Antibody variants against a DUF433 domain-containing protein

The target was a DUF433 domain-containing protein from the Terrabacteria group.

Target sequence: MQVEDHFNFLRPDDIRLQGSRIGIETILYEYLFRARTPEEIANYTSLTLEQVYATILYYLHNKEAVGQYITEGLEWGEKMREEQRRNPSTVHKKIRKLRAERDARRKADANPVSL

Starting antibody Fv, numbered sequentially along each chain: VH: QVQLVQSGAEVKKPGASVKVSCKGSGYTFTGYLMHWVRQAPGQRLEWIGEIYPGNGTIRYNQKFKGRVTLTVDISASTAYMELSSLRSEDTAVYYCARENQELGALDIWGQGTLVTVSS VL: DVVMTQSPLSLPVTPGEPASISCRSSQSPLYIFFFPYTNWYLQKPGQSPQLLIYGDSNRFSGVPDRFSGSGSGTDFTLKISRVEAEDVGVYYCMQVLFNTVTFGQGTKVEIK

Predicted structure:
């Protein structure tokens, strides 16, 4: 059984635990930045301890790529939150634009060969 | 075509258990999350929990944890929801629904199963 | 827990007229990596719910273009540009959150 079998690679920027909506970035943020134990993370996310350790192992084997994945996710999330705070009356339109830009990139990345 | 077919209506007494089945067809059963949602008469939809048949991953609404059990029989492409220690307020229509993760939404629903709890 | 509040709870409409349904979440859960999105379902009389809108604004396959979704943060809206007789039923908003799924109370749309 490969460690990657624990994940659903929906897109290059959207890697989830199989059978879950929880992304690897959620687990790794708790582990790397909030210093939670794997047991605490498993309880918090309602995932198995095996799933949490598989995610940590995947990170340890792919530090540069997964580190970039987490960094890009943090930057996108902060951009969305900042737009929401800055202009509440226009938040709907701007959020649609940011999501449309990401969705367009996701369609371009959906080529099976590119993964 | 993709469909979910549920077991028939049940009448139960307080304190009993009920087990509702949901048979999926027309799609790869192990590749999609299965949700359970109930609707008491005149009330809103209420999420009970979800199970992924591919690996058995389960989430429960905390309100039901300890009383509900979600299971699957992969060979029969069938999901089950068992609710124990029934009370009159558990009278509801119980639905299964498939989640399509590409959409992030419940795209296919079963026909519903009425469970009536009365003395 | 996040509570989803719909308004109005009852919406009598004349055929051919527009309709608008609001949905508000009790908090804006700021997930580090995404904002929650809202889905909309229609439950026609005697039927199971059916998906109309996913991801705030995307129409599901086969849903007429008279239906549109919008919103952000804590406030979301479903609009029907011209209500038809087949549009009667109860409309539900729904959010998928970190560990839970939450529905609004429903809005009953009926022809007056």
């Amino acid at each position: 059984m490969q460690v990657e079998d624990h994940f659903n690679f929906l897109r290059p920027d959207d890697i989830r635990l199989q059978g879950s909506r929880i992304g690897i970035e959620t687990i790794l943020y708790e582990y790397l930045f909030r210093a939670r134990t794997p047991e605490e993370i498993a309880n918090y996310t309602s995932l198995t301890l095996e799933q949490v350790y598989a995610t940590i192992l995947y990170y340890l084997h792919n530090k540069e790529a997964v580190g970039q994945y987490i960094t890009e996710g943090l930057e996108w999330g902060e951009k969305m939150r900042e737009e929401q705070r800055r202009n509440p009356s226009t938040v709907h339109k701007k959020i649609r634009k940011l999501r449309a830009e990401r969705d367009a990139r996701r369609k371009a990345d959906a080529n099976p060969v590119s993964l | 075509q993709v469909q979910l077919v549920q077991s028939g209506a049940e009448v139960k007494k307080p304190g009993a258990s009920v087990k509702v089945s949901c048979k999926g067809s027309g799609y790869t059963f192990t590749g999609y999350l299965m949700h359970w949602v109930r609707q008491a008469p005149g009330q809103r939809l209420e999420w009970i929990g979800e199970i992924y048949p591919g690996n058995g991953t389960i989430r429960y609404n905390q309100k039901f944890k300890g009383r509900v059990t979600l299971t699957v029989d992969i060979s029969a492409s069938t999901a089950y929801m068992e609710l124990s220690s029934l009370r009159s307020e558990d009278t509801a229509v119980y639905y299964c629904a498939r989640e399509n993760q590409e959409l992030g939404a419940l795209d296919i629903w079963g026909q519903g199963t009425l469970v009536t709890v009365s003395s | 827990d996040v509570v989803m509040t719909q308004s109005p709870l009852s919406l009598p409409v004349t055929p051919g007229e527009p309709a608008s349904i609001s949905c508000r979440s009790s908090q804006s859960p700021l997930y580090i990596f995404f904002f929650p999105y809202t889905n909309w379902y229609l439950q026609k009389p005697g039927q199971s719910p059916q998906l109309l809108i996913y991801g705030d604004s995307n129409r599901f396959s086969g849903v007429p273009d008279r239906f549109s979704g919008s919103g952000s943060g804590t406030d979301f809206t479903l609009k029907i540009s011209r209500v038809e007789a087949e549009d009667v039923g109860v409309y539900y908003c729904m959010q998928v959150l970190f560990n839970t799924v939450t529905f609004g109370q429903g809005t009953k749309v009926e022809i007056k």

All structures and binding effects described here were predicted by computation, and none was measured.

The first mutant combined heavy p.Asn55Leu in CDR-H2 with light p.Phe33Tyr in CDR-L1. In the starting design, the initial reference, heavy Asn55 hydrogen-bonded to the target's Gln18 backbone, and light Phe33 lay against target Glu25, Ile70, Gly73 and Leu74. The mutant underperformed in silico and yielded no reliable structure. Either a lost hydrogen bond or a poorly accommodated hydroxyl could have been responsible.

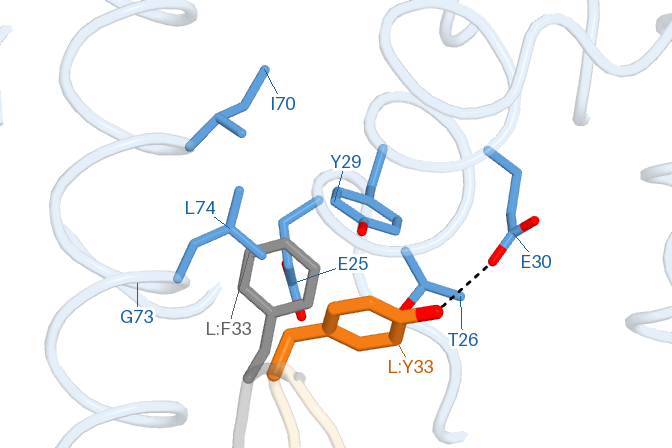
Light p.Phe33Tyr near target Glu25, Ile70 and Leu74, with the old side chain gray, the new one orange and target residues blue. These views use one predicted model apiece and draw its polar contacts as dashes; the text goes by what most predictions agree on, which may be fewer bonds.

Light p.Phe34Asn replaced a CDR-L1 ring that only grazed target Trp76. It was predicted to be tolerated. The asparagine hydrogen-bonded to target Arg102, while light Gly71 lost its backbone bond to target His92. The ring probably contributed little, and the reference stayed.

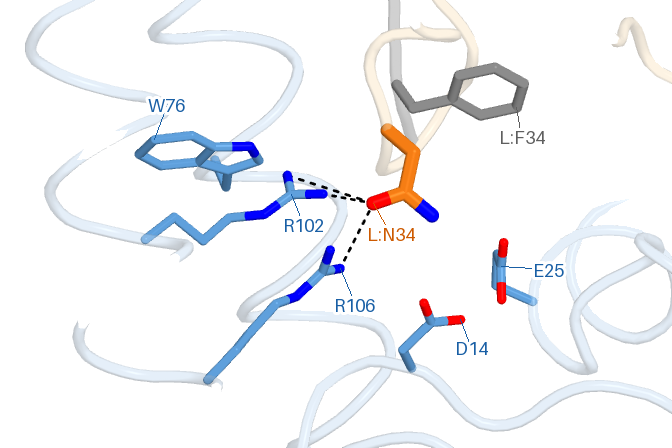
Light p.Phe34Asn with target Trp76 and Arg102.

Heavy p.Gln101Tyr was paired with light p.Phe33Gly. The CDR-H3 glutamine had hydrogen-bonded to target Asn8 and the Ser20 backbone, while the phenylalanine covered the target's helical surface around Leu74. The pair was predicted to be severely damaging, and the complex could not be modelled with confidence. Lost polar bonds and lost packing were both plausible causes.

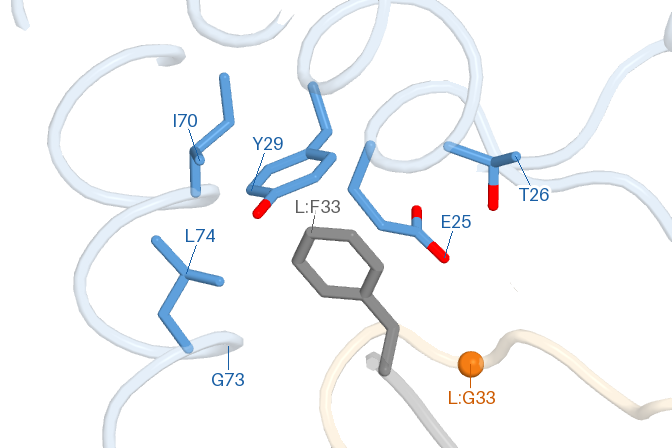
Light p.Phe33Gly with target Glu25, Ile70, Gly73 and Leu74.

Heavy p.Leu33Phe came with light p.Phe34Trp. The CDR-H1 leucine had rested on target Gly19, and light Phe34 had brushed target Trp76. This mutant outperformed the reference in silico and replaced it. In a shifted pose, heavy Phe33 spanned target Gly19, Ser20 and Arg21, and heavy Gln101 reached target Leu10, although heavy Arg59 lost its bond to target Ser20. Light Trp34 merely skimmed target Arg16. Broader coverage of the target loop may have helped, but neither change was tested alone.

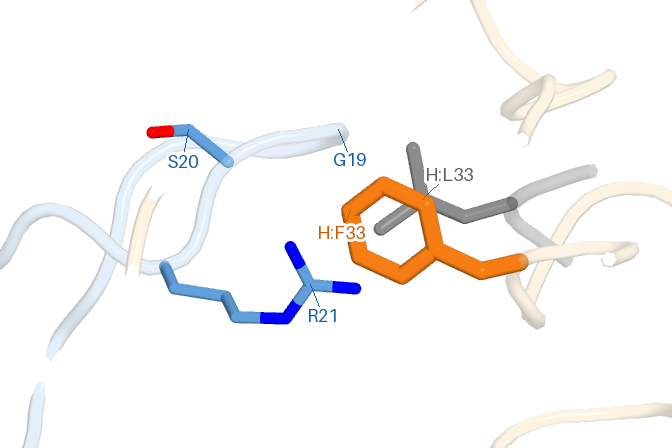
Heavy p.Leu33Phe with target Gly19, Ser20 and Arg21.

Heavy p.Tyr52Asn altered a CDR-H2 residue that hydrogen-bonded to target Gln18 and lay across both it and Gly19. The mutant underperformed badly in silico. No dependable pose emerged, but asparagine was probably too short to supply the same packing and polar reach.

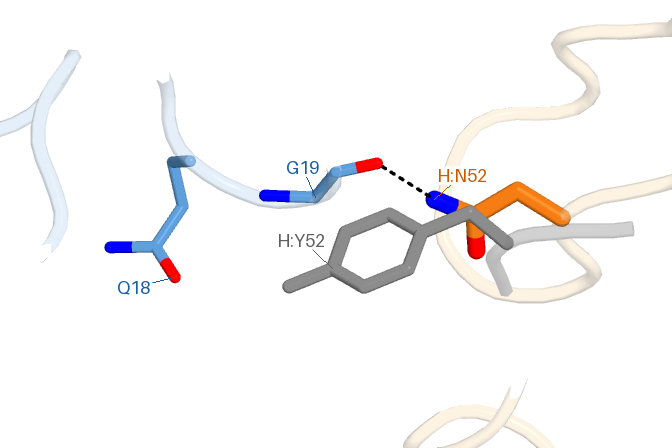
Heavy p.Tyr52Asn with target Gln18 and Gly19.

Heavy p.Phe33His and heavy p.Tyr52Gln together replaced the rings covering the target loop from Gln18 to Arg21. They were predicted to be highly damaging, leaving the binding mode unresolved. More polar side chains may have packed poorly on this loop, though their separate effects were unknown.

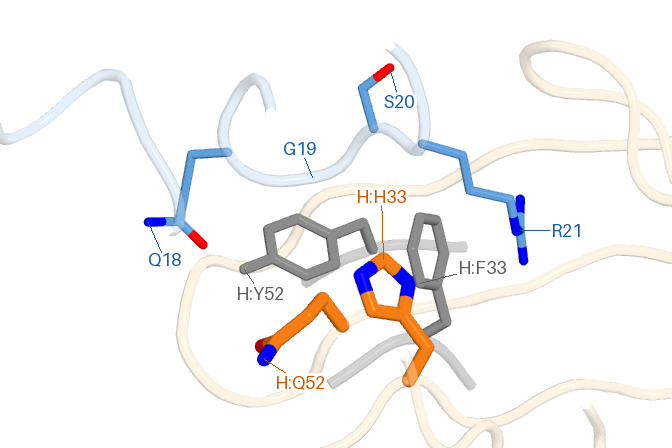
Heavy p.Phe33His and p.Tyr52Gln with target Gln18 through Arg21.

Heavy p.Arg59Leu changed a CDR-H2 residue that now made only glancing contact with target Thr45 and Ser46. It underperformed in silico. The leucine settled against target Gly19 and Arg21 as the antibody moved. Heavy Phe33 and Tyr52 both reached target Leu10, but the former left target Gly19 and Ser20, and the latter lost its hydrogen bond to target Gln18. The new packing apparently displaced more useful contacts.

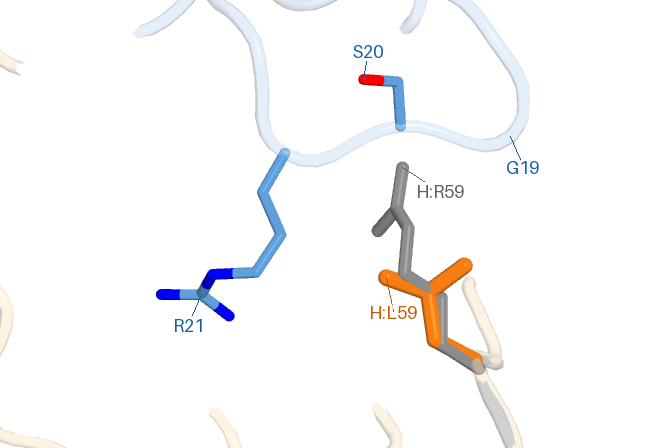
Heavy p.Arg59Leu with target Gly19 through Arg21, the old binder superimposed on the new pose.

In CDR-L3, light p.Phe98Pro replaced a residue that leaned on target Arg21 and Ile22 and bonded to that arginine through its backbone. The change was predicted to be advantageous and entered the reference. The backbone bond survived a shift in pose, and light Phe35 gained contact with target Trp76. Heavy Arg59 bonded to the target's Gly19 backbone, while also approaching the like charge of target Arg21. Proline may have helped by restraining the loop's shape.

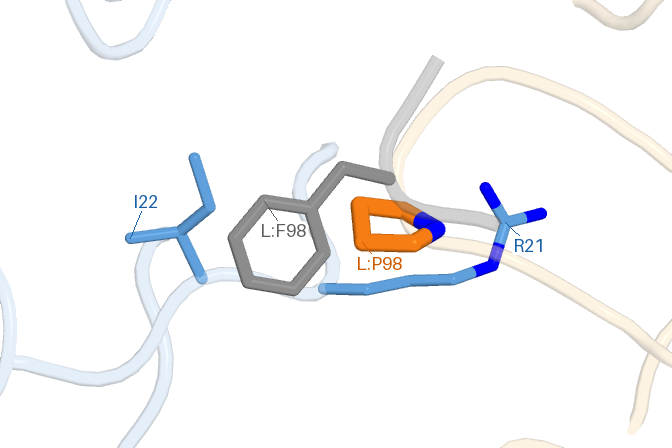
Light p.Phe98Pro with target Arg21 and Ile22.

Light p.Phe33Leu exchanged the ring then seated against target Glu25, Thr26, Tyr29, Gly73 and Leu74. Predicted to be tolerated, it left the reference unchanged. Leucine still met target Glu25, Gly73 and Leu74, suggesting that a sizeable hydrophobic side chain sufficed without being aromatic.

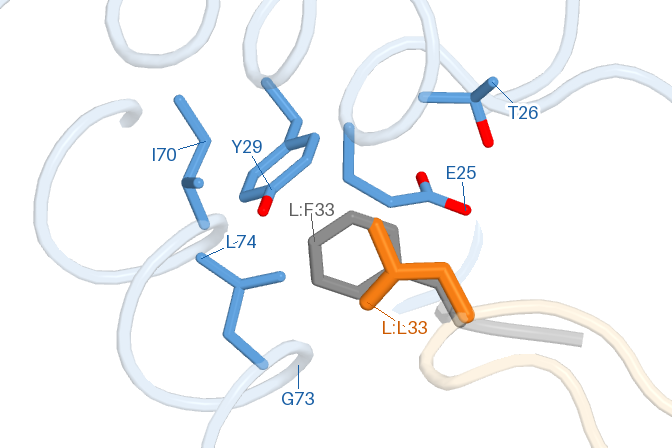
Light p.Phe33Leu with target Glu25, Tyr29, Gly73 and Leu74.

Heavy p.His35Asp was combined with heavy p.Tyr52Gln. The CDR-H1 histidine had scarcely reached target Arg21, whereas the tyrosine engaged target Gln18 and Gly19. In silico, the mutant underperformed by a wide margin. Without a trustworthy structure, there was no evidence that aspartate paired with the arginine. The result fitted a need for heavy Tyr52, although the added charge could also have hurt.

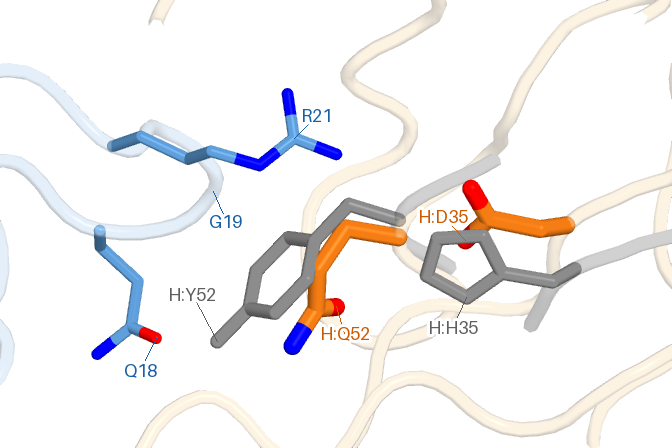
Heavy p.Tyr52Gln and p.His35Asp with target Gln18, Gly19 and Arg21.

Light p.Tyr37Lys replaced a CDR-L1 tyrosine that pressed against target Arg99 and hydrogen-bonded to target Arg102 and Asp103. The mutant outperformed in silico and became the reference. Lysine only grazed target His92, and the salt bridge from light Asp56 to target Arg99 disappeared. However, light Tyr31 gained packing against target Ile22 and Thr26 and a bond to the target's Tyr44 backbone. The lysine's own contacts did not explain the gain, which may have been indirect.

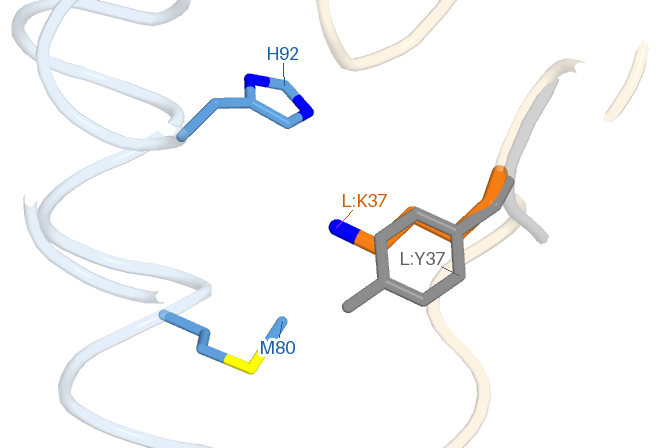
Light p.Tyr37Lys with target Met80 and His92, the old binder superimposed on the new pose.

Heavy p.Asn55Leu, light p.Val96Asp and light p.Leu97Glu were made together. The asparagine had bonded to the target's Gln18 backbone; in CDR-L3, the valine had touched target Arg21 and the leucine's backbone had bonded to it. The combination was predicted to be strongly damaging. Light Asp96 formed a salt bridge with that arginine, and light Glu97 kept the backbone bond. Yet the pose moved, heavy Leu55 made only faint contact, and heavy Tyr52 lost its packing against target Gln18. Disturbing CDR-H2, or stripping water from the new acids, may have outweighed the salt bridge.

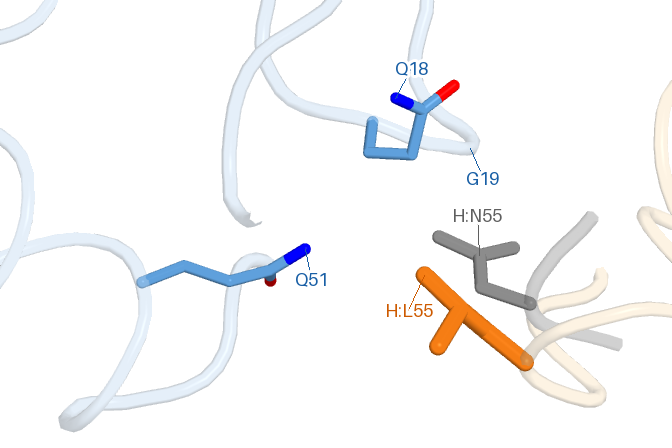
Heavy p.Asn55Leu with target Gln18, Gly19 and Gln51.

Light p.Phe35Tyr accompanied light p.Val96Ile. The CDR-L1 phenylalanine had lain along a target helix at Gly77, Met80 and Arg81, and the valine against target Arg21. This pair underperformed in silico. In the altered pose, light Tyr35 met target Trp76 and Met80, and light Ile96 stayed on target Arg21, but light Tyr31 lost its recently gained contacts. Extra bulk at either site may have pushed it out of place.

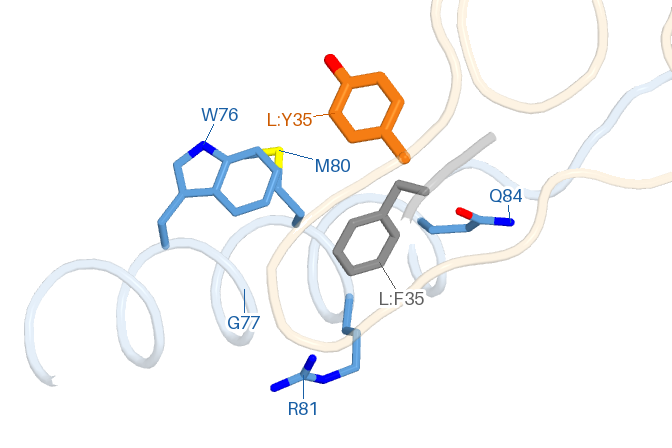
Light p.Phe35Tyr with target Trp76, Gly77, Met80 and Arg81.

Light p.Tyr31Phe removed the hydroxyl from a CDR-L1 residue that nestled among target Ile22, Thr26, Tyr44 and Thr45 and bonded to the Tyr44 backbone. The change was predicted to be neutral and was not retained. The bond vanished while the packing persisted, so the ring probably mattered more than its hydroxyl.

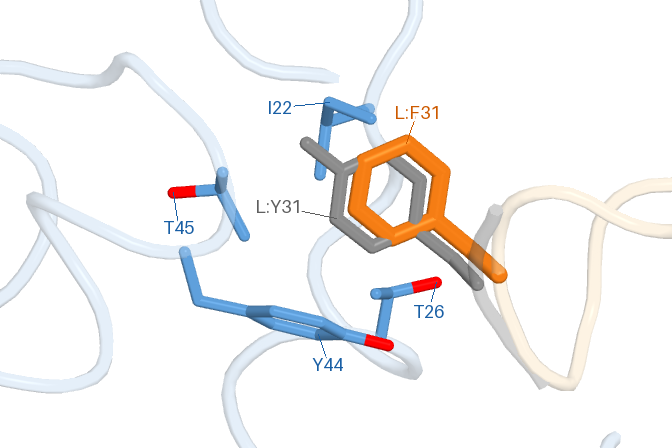
Light p.Tyr31Phe with target Ile22, Thr26, Tyr44 and Thr45.

Another mutant carried heavy p.Gly104Asp in CDR-H3 with light p.Ser28Gly and light p.Trp34Phe in CDR-L1. Neither heavy Gly104 nor light Ser28 had a consistent target partner, while the tryptophan by then rested on target Arg21. The set was predicted to be advantageous and became the reference. Heavy Asp104 formed a salt bridge with target Arg16, and light Pro98 gained contact with target Ile22. Light Gly28 found no stable partner, and light Phe34 hardly reached target Arg21. The charge pair was a plausible contributor, but no mutant isolated it.

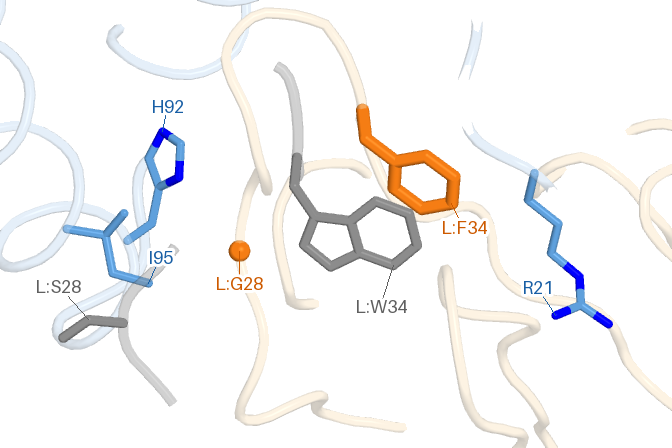
Light p.Trp34Phe and p.Ser28Gly with target Arg21, His92 and Ile95.

Light p.Ile32Glu changed a CDR-L1 residue that sat against target Tyr29 and Arg81 and bonded to the latter through its backbone. It was predicted to be tolerated, and the reference stood. Glutamate kept the tyrosine contact and backbone bond, trading packing against the arginine for a salt bridge, apparently an even exchange.

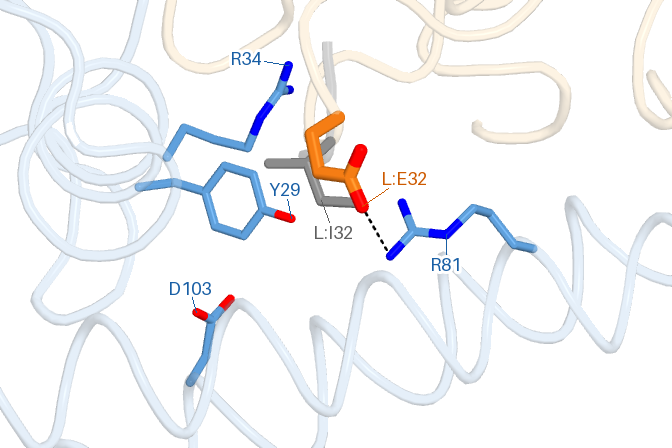
Light p.Ile32Glu with target Tyr29 and Arg81.

The best design carried heavy p.Leu33Phe and p.Gly104Asp with light p.Ser28Gly, p.Tyr37Lys and p.Phe98Pro, light position 34 having returned to phenylalanine. It greatly outperformed the starting design in silico, with a confidently modelled interface.

Its sequence: VH: QVQLVQSGAEVKKPGASVKVSCKGSGYTFTGYFMHWVRQAPGQRLEWIGEIYPGNGTIRYNQKFKGRVTLTVDISASTAYMELSSLRSEDTAVYYCARENQELDALDIWGQGTLVTVSS VL: DVVMTQSPLSLPVTPGEPASISCRSSQGPLYIFFFPKTNWYLQKPGQSPQLLIYGDSNRFSGVPDRFSGSGSGTDFTLKISRVEAEDVGVYYCMQVLPNTVTFGQGTKVEIK

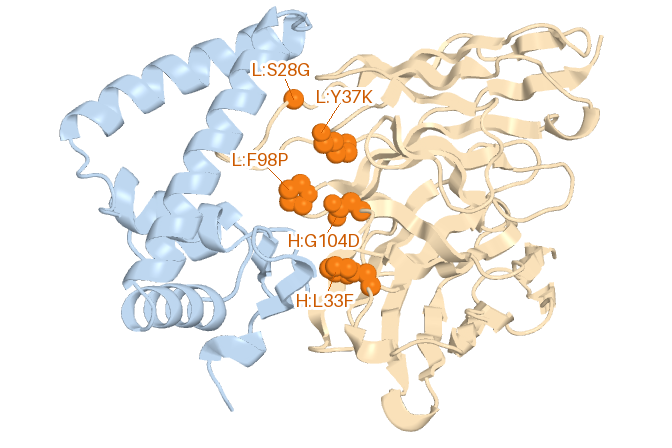
The whole final complex, with the target pale blue, the binder pale orange and side chains differing from the start as orange spheres.

Overall, the predictions favored a binder that enclosed the target loop from Gln18 to Arg21. That meant aromatic rings at heavy 33 and 52, hydrogen bonding from heavy Asn55, Arg59 and Gln101, and acids facing the target's arginines: heavy Glu50 and Glu99 for Arg21, neither of them varied, and heavy Asp104 for Arg16. Compact light Val96 and rigid light Pro98 completed this site. Against the target's helices, the predictions favored rings at light 31 and 35 and a substantial hydrophobic residue at light 33. Lysine was preferred to tyrosine at light 37, while light 32 and 34 accepted polar replacements. The models argued against replacing heavy Tyr52 with an amide or heavy Arg59 with leucine and, from combined changes only, against glycine or tyrosine at light 33, leucine at heavy 55, and acids at light 96 and 97.